# Fitting a nanobody to an anti-sigma F factor antagonist

An exposed strand edge beside a helix poses a mixed chemical problem: backbone groups need hydrogen bonds, nonpolar side chains need cover, and charges need partners or water. Here a nanobody faces such a site on the anti-sigma F factor antagonist from Eubacteriales.

Target: MHVKFQMTDDILIASVFGELDHHSAAAVRDEIDQTMEAFQCRHLILDFEKVTFMDSSGIGVVLGRYNKVTRKDGRIFLAGCSEFVEKILYMAGVFSLVDRQKNVQDALCLLKGQRQMQMEVSASGE

Starting nanobody: DVQLVESGGGLVQPGGSLRLSCAASGFTSSIASMGWFRQAPGKEREFIGAITIDRGTEFYAVSEWGRFTISRDNSKNTLYLQMNSLRPEDTAVYYCAAGDIRYTGKEEDYKYWGQGTLVTVSS

Predicted complex (target, then binder):
Amino acid sequence: MHVKFQMTDDILIASVFGELDHHSAAAVRDEIDQTMEAFQCRHLILDFEKVTFMDSSGIGVVLGRYNKVTRKDGRIFLAGCSEFVEKILYMAGVFSLVDRQKNVQDALCLLKGQRQMQMEVSASGE
Amino acid sequence: DVQLVESGGGLVQPGGSLRLSCAASGFTSSIASMGWFRQAPGKEREFIGAITIDRGTEFYAVSEWGRFTISRDNSKNTLYLQMNSLRPEDTAVYYCAAGDIRYTGKEEDYKYWGQGTLVTVSS
């Protein structure tokens, strides 16, 4: 299990590989939090395309990041969840709080399009 | 005394692949990350990505989405950059860098630099 990061502007993409469970959850949480702070990212995309298993510890990682990101007026997305992981998160009520997208690119487009719309309004504002 | 020497640059056709190497010597315990930068003609040096020394955590600028992979061979103190699906706009001098800050994409935070290796992507 490991995490890879990508960043653009104030958006952090955290790609999680393997099992997100009681053995790995603390390390994944700490890596994401440290990276968001170091790069001053406001928005987070959790890329779960390669997550093969999840338990309640993994749900806690997602919900904890939701609380941290939204406290700072950021957005959080889950991307690429398998049917198995989606079912777990759905039954835990996660999707009532955290938006899901098919893949990272869709989540990026929403965040970048949202910023583009804000910039266009500002540029045309009179 | 930390020294970084890049190799593996050359001429490659569009769509091709290339693996760059950075041999490191004189590593001290203060070195926390190693990374790759590039500088295209007439442009500022740009961050590609880096890897942390303690856990091997990889982080990348999103512009290289899915095409470039950084890895490290601890037994040889060698950092690699695997570049796939190369395009003419990837033509640049590629630099290996190392520093004592665990997470940074700023070139001024990297203390040690290699000489650079030229990659030319052209038909």

Structures and outcomes are computed rather than measured, with each effect drawn from comparing predicted interfaces. Every candidate is made from and judged against the parent, the best design so far. Numbering is sequential along each chain, and residues are the nanobody's unless marked as the target's.

## T57K

In CDR2, T57 rests against target F5 and E31 and hydrogen-bonds to the latter. What does lysine do here?

The candidate ranks far lower, and the model cannot place it reliably. Lysine could complement the glutamate's charge but is probably too long for the space.

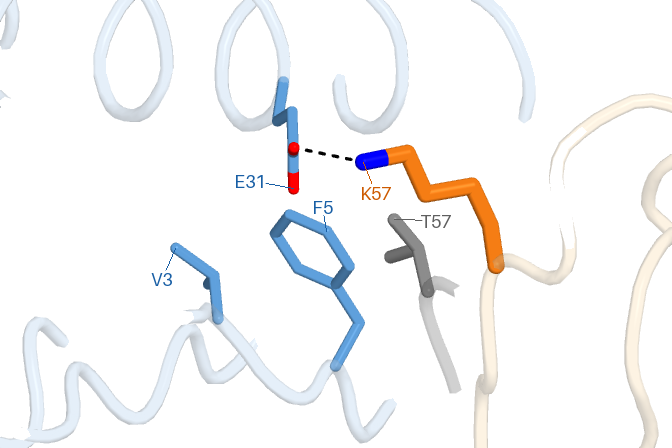
T57K is shown with the old side chain gray, the new orange, and target V3, F5 and E31 blue. In every panel, a dashed line is a polar contact in that particular model; some don't hold up in repeat predictions, and the text doesn't count them.

## T104F

T104 in CDR3 grazes target F39. How does phenylalanine compare?

It is disfavored by the calculation, and no dependable binding geometry emerges. The loop may miss threonine's hydroxyl or struggle to house a ring.

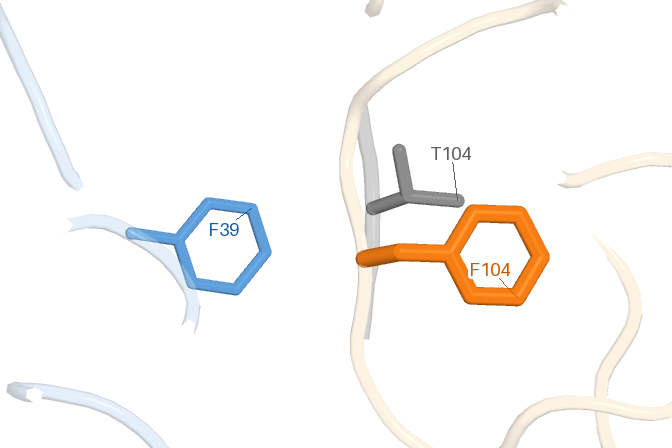
T104F appears beside target F39.

## F59S

F59 in CDR2 lies against target F5, M7 and F39. What if it shrinks to serine?

The ranking is about the same, so the parent stays. Serine touches the same residues in a shifted pose. F47 and T52 gain nonpolar contacts, perhaps compensating, while R55 and T57 lose their polar bonds to target E31.

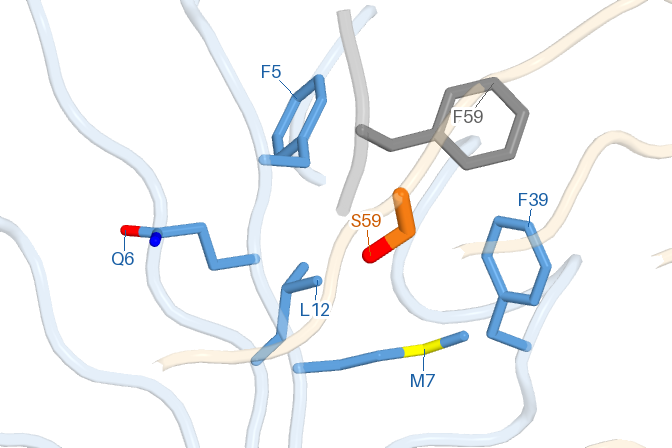
F59S is drawn with target F5, M7 and F39.

## T57E

How does glutamate fare in place of T57, which contacts target F5 and E31?

It is predicted to bind far worse, with no trustworthy pose. Since both charges do badly here, length is a plausible shared cause, though target E31 may also repel the acid.

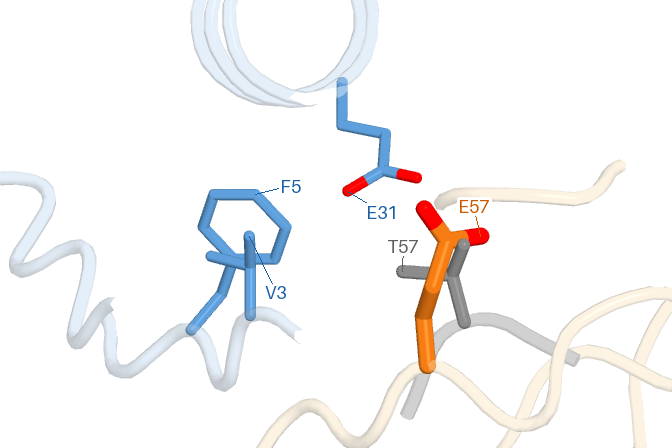
T57E sits near target V3, F5 and E31.

## R102Y

R102 in CDR3 forms a salt bridge with target E31 and a hydrogen bond with target Q34. What follows from substituting tyrosine?

The mutation is predicted to diminish binding and leaves the pose uncertain. Losing the charge pair is the likely cost.

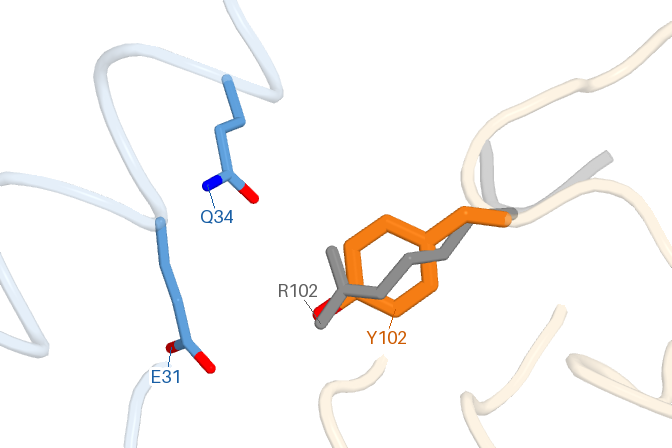
R102Y is shown with target E31 and Q34.

## E107A

E107 in CDR3 makes no lasting contact with the target. Does changing it to alanine matter?

The candidate ranks higher and becomes the parent. Alanine makes no steady contact either. F47 gains target F39, while F59 loses target M7 and V62 loses target T8, shifts that do not clearly explain the gain.

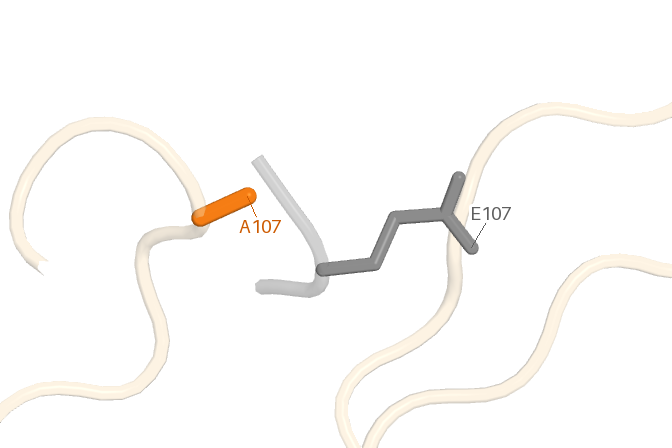
E107A has no target residue close enough to draw.

## G105S

G105 in CDR3 brushes target F39. What does serine change?

It is predicted to boost binding and is carried forward. Its own contact stays marginal, but F59 regains target M7 and V62 settles against target Q6 and M7, as F47 leaves target F39. Serine may steady the loop by limiting backbone freedom.

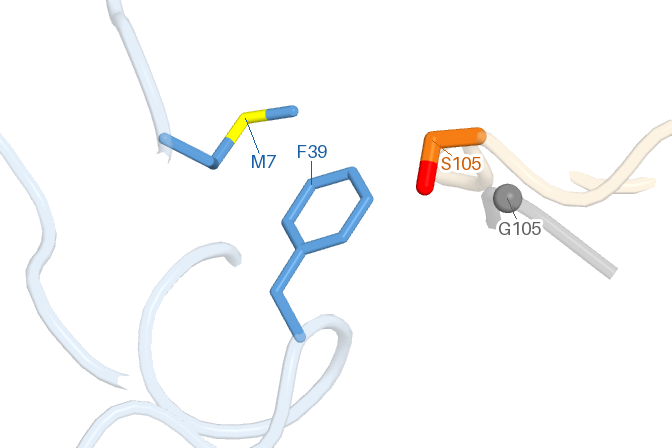
G105S appears near target M7 and F39.

## S105R

S105 only skims target F39. What about the much longer arginine?

Predicted binding is essentially unchanged, and serine stays. Arginine reaches target M7 and F39, but ordering its flexible chain may cost what those contacts earn.

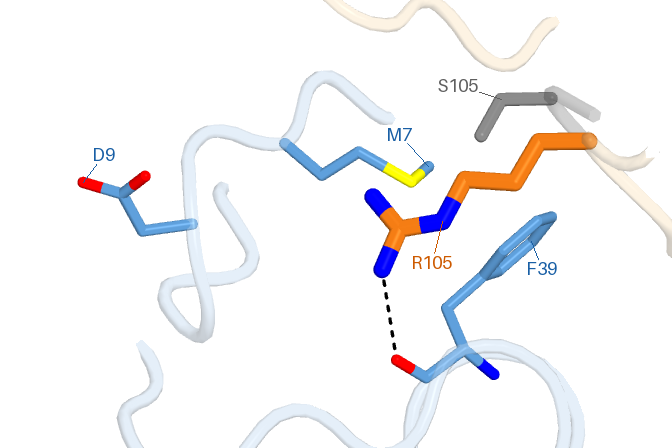
S105R is drawn with target M7, D9 and F39.

## T104V

Valine has nearly the shape of T104, which lightly touches target F39. How does the swap rank?

It ranks far lower. The contact remains equally light and offers no explanation. Both replacements at 104 remove a hydroxyl, which may support the loop's shape.

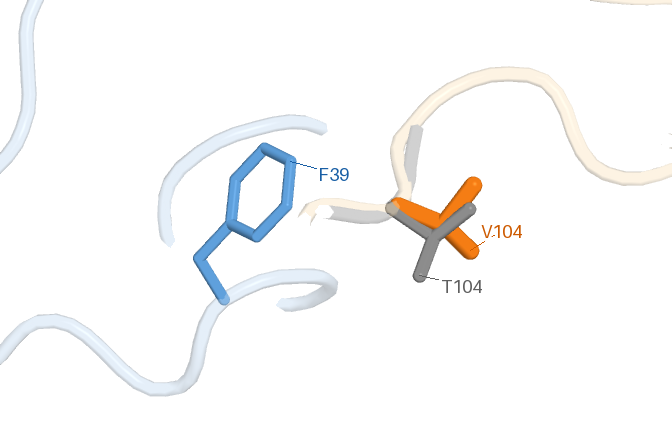
T104V lies beside target F39.

## G99S

G99 in CDR3 has no persistent target contact. What happens with serine?

The calculation favors it, making this the new parent. S99 also lacks steady contact, and W65 loses its packing on target Q6. The benefit is presumably indirect, perhaps a less flexible CDR3.

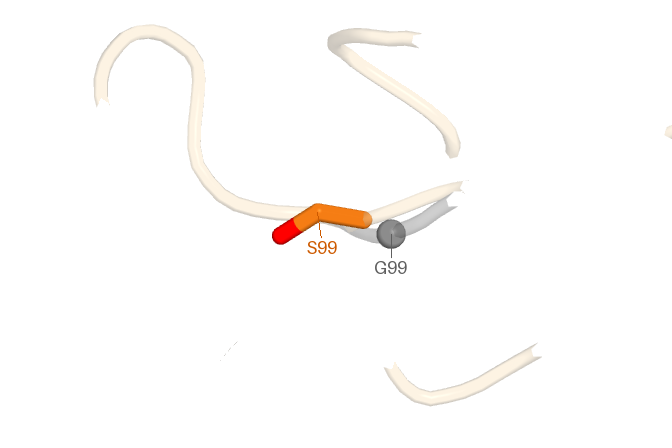
G99S is shown with no target residue in drawing range.

## E58R

E58 in CDR2 packs against target K4, forms a salt bridge with it, and pairs its backbone with target F5. What does reversing the charge do?

The result is a much poorer predicted binder. The backbone bond survives, but the side-chain contacts vanish. New packing by Y60 and W65 apparently cannot offset placing arginine beside a lysine.

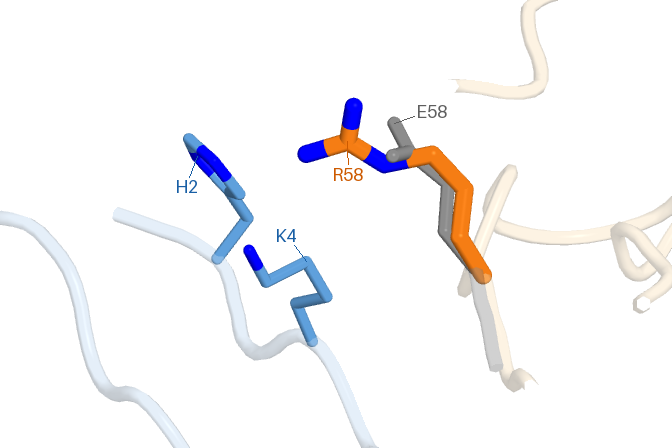
E58R appears with target H2 and K4.

## Y103A

Y103 in CDR3 hydrogen-bonds to target E31 and leans on target Q34 and F39. What if it is trimmed to alanine?

This candidate is predicted to bind worse. Alanine retains only target F39, and R102 loses its hydrogen bond to target Q34. Despite contacts gained elsewhere, the helix is probably less well covered.

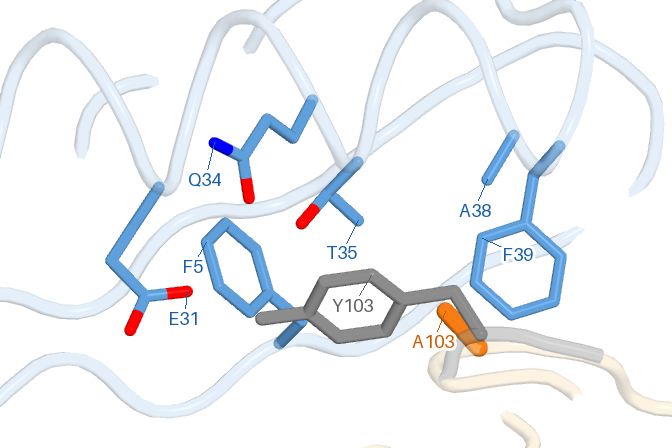
Y103A is shown with target E31, Q34, T35, A38 and F39.

## F59I

F59 now contacts target M7 and F39. How does isoleucine, also nonpolar, compare?

It is strongly disfavored by the calculation, although it touches both and adds target F5. Since serine is tolerated, ring loss alone is an unlikely cause. Branching next to the backbone may fit poorly.

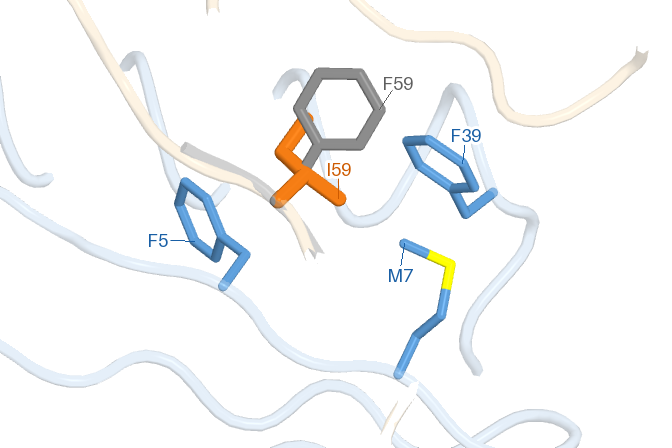
F59I sits among target F5, M7 and F39.

## E58L

What if E58, which pairs with target K4 and the backbone of target F5, becomes neutral leucine?

The candidate ranks lower. The backbone bond persists and Y60 picks up target K4, but the salt bridge is gone. The milder penalty than arginine's fits lost attraction without added repulsion.

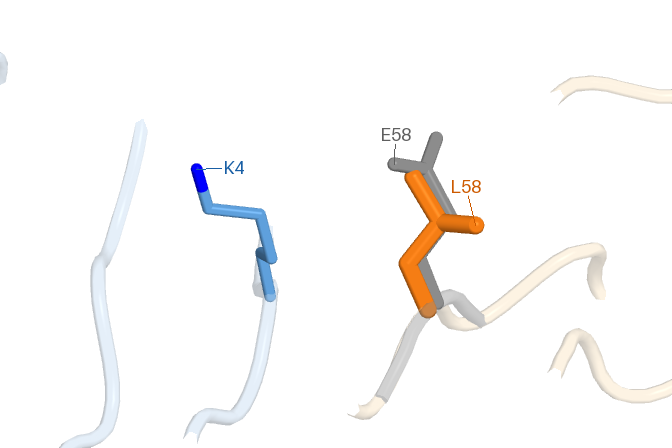
E58L is drawn beside target K4.

## S105V

In the current parent, S105 rests on target F39. How does valine fare there?

It is predicted to diminish binding sharply. The same contact remains, so the cause may lie within the loop, which could resist branching close to its backbone.

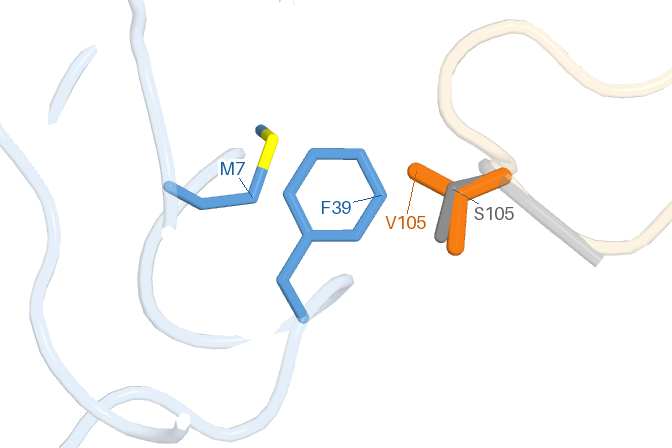
S105V appears with target M7 and F39.

## S105E

And if glutamate replaces S105 against target F39?

That gives a poorer predicted binder, though the contact holds and Y103 gains target T35. Arginine's tolerance suggests that negative charge matters more here than length.

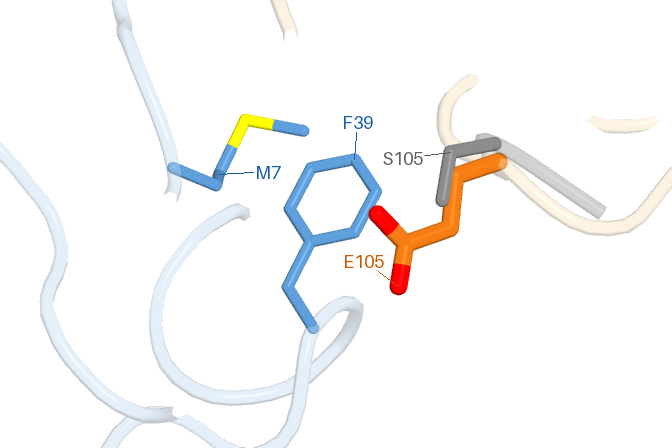
S105E lies near target M7 and F39.

## Y103F

Y103 hydrogen-bonds to target E31 and touches target Q34 and F39. What comes of removing just its hydroxyl?

The candidate is predicted to bind better and becomes the parent. Phenylalanine packs against all three residues, and W65 regains target Q6. Given the alanine result, the ring seems the useful part; the hydroxyl may not repay its removal from water.

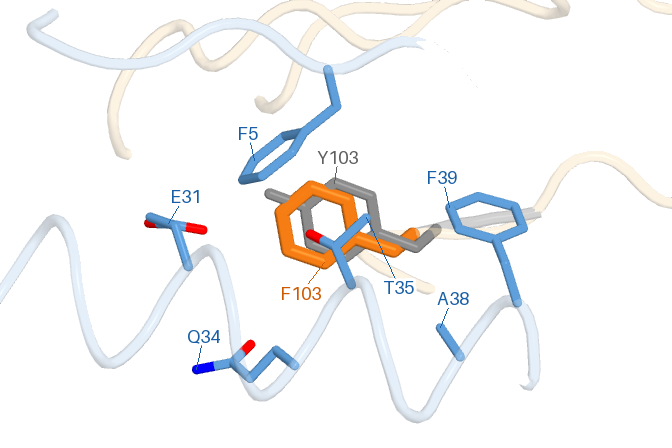
Y103F is drawn with target E31, Q34, T35, A38 and F39.

## S105W

What does tryptophan do in place of S105, next to target F39?

It ranks lower, so serine remains. Tryptophan keeps that contact and, along with F47, reaches target M7, which F59 loses. The bulky ring may displace existing packing.

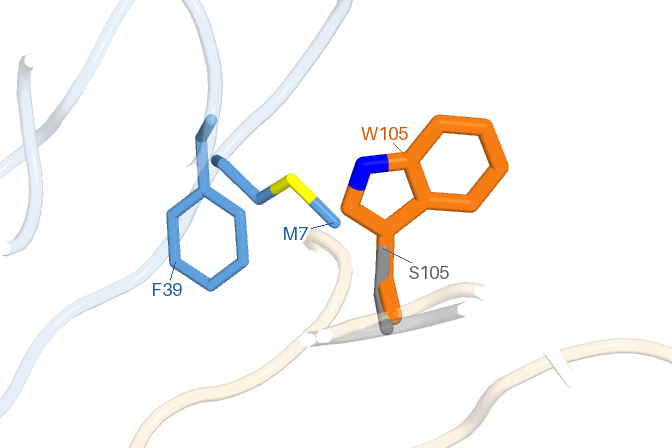
S105W is shown beside target M7 and F39.

## What this target wants from a binder

The best design overall carries G99S, Y103F, G105S and E107A, and ranks far higher than the start, with a confidently predicted interface.

Final nanobody: DVQLVESGGGLVQPGGSLRLSCAASGFTSSIASMGWFRQAPGKEREFIGAITIDRGTEFYAVSEWGRFTISRDNSKNTLYLQMNSLRPEDTAVYYCAASDIRFTSKAEDYKYWGQGTLVTVSS

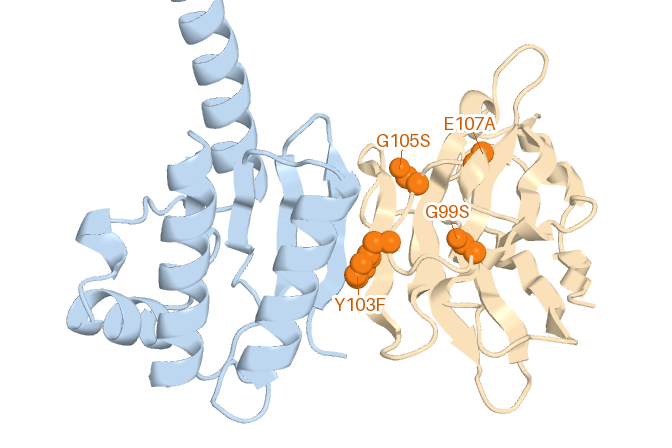
The final complex shows the target pale blue, the nanobody pale orange, and side chains that differ from the start as orange spheres.

Along the strand, the predictions favor backbone pairing of E58, Y60 and V62 with target F5 and M7, an acid at 58 facing target K4, and F59 against target M7 and F39. At the helix, the favored design pairs R55 and R102 with target E31 and lays a plain aromatic ring at 103 across target E31, Q34 and F39. Elsewhere, the predictions prefer threonine at 57 and 104, serine at 99 and 105, and alanine over glutamate at 107.

They argue against long charged residues at 57, a positive or nonpolar residue at 58, isoleucine at 59, tyrosine at 102, alanine at 103, nonpolar replacements at 104, and valine, glutamate or tryptophan at 105, even when target contacts are kept or added.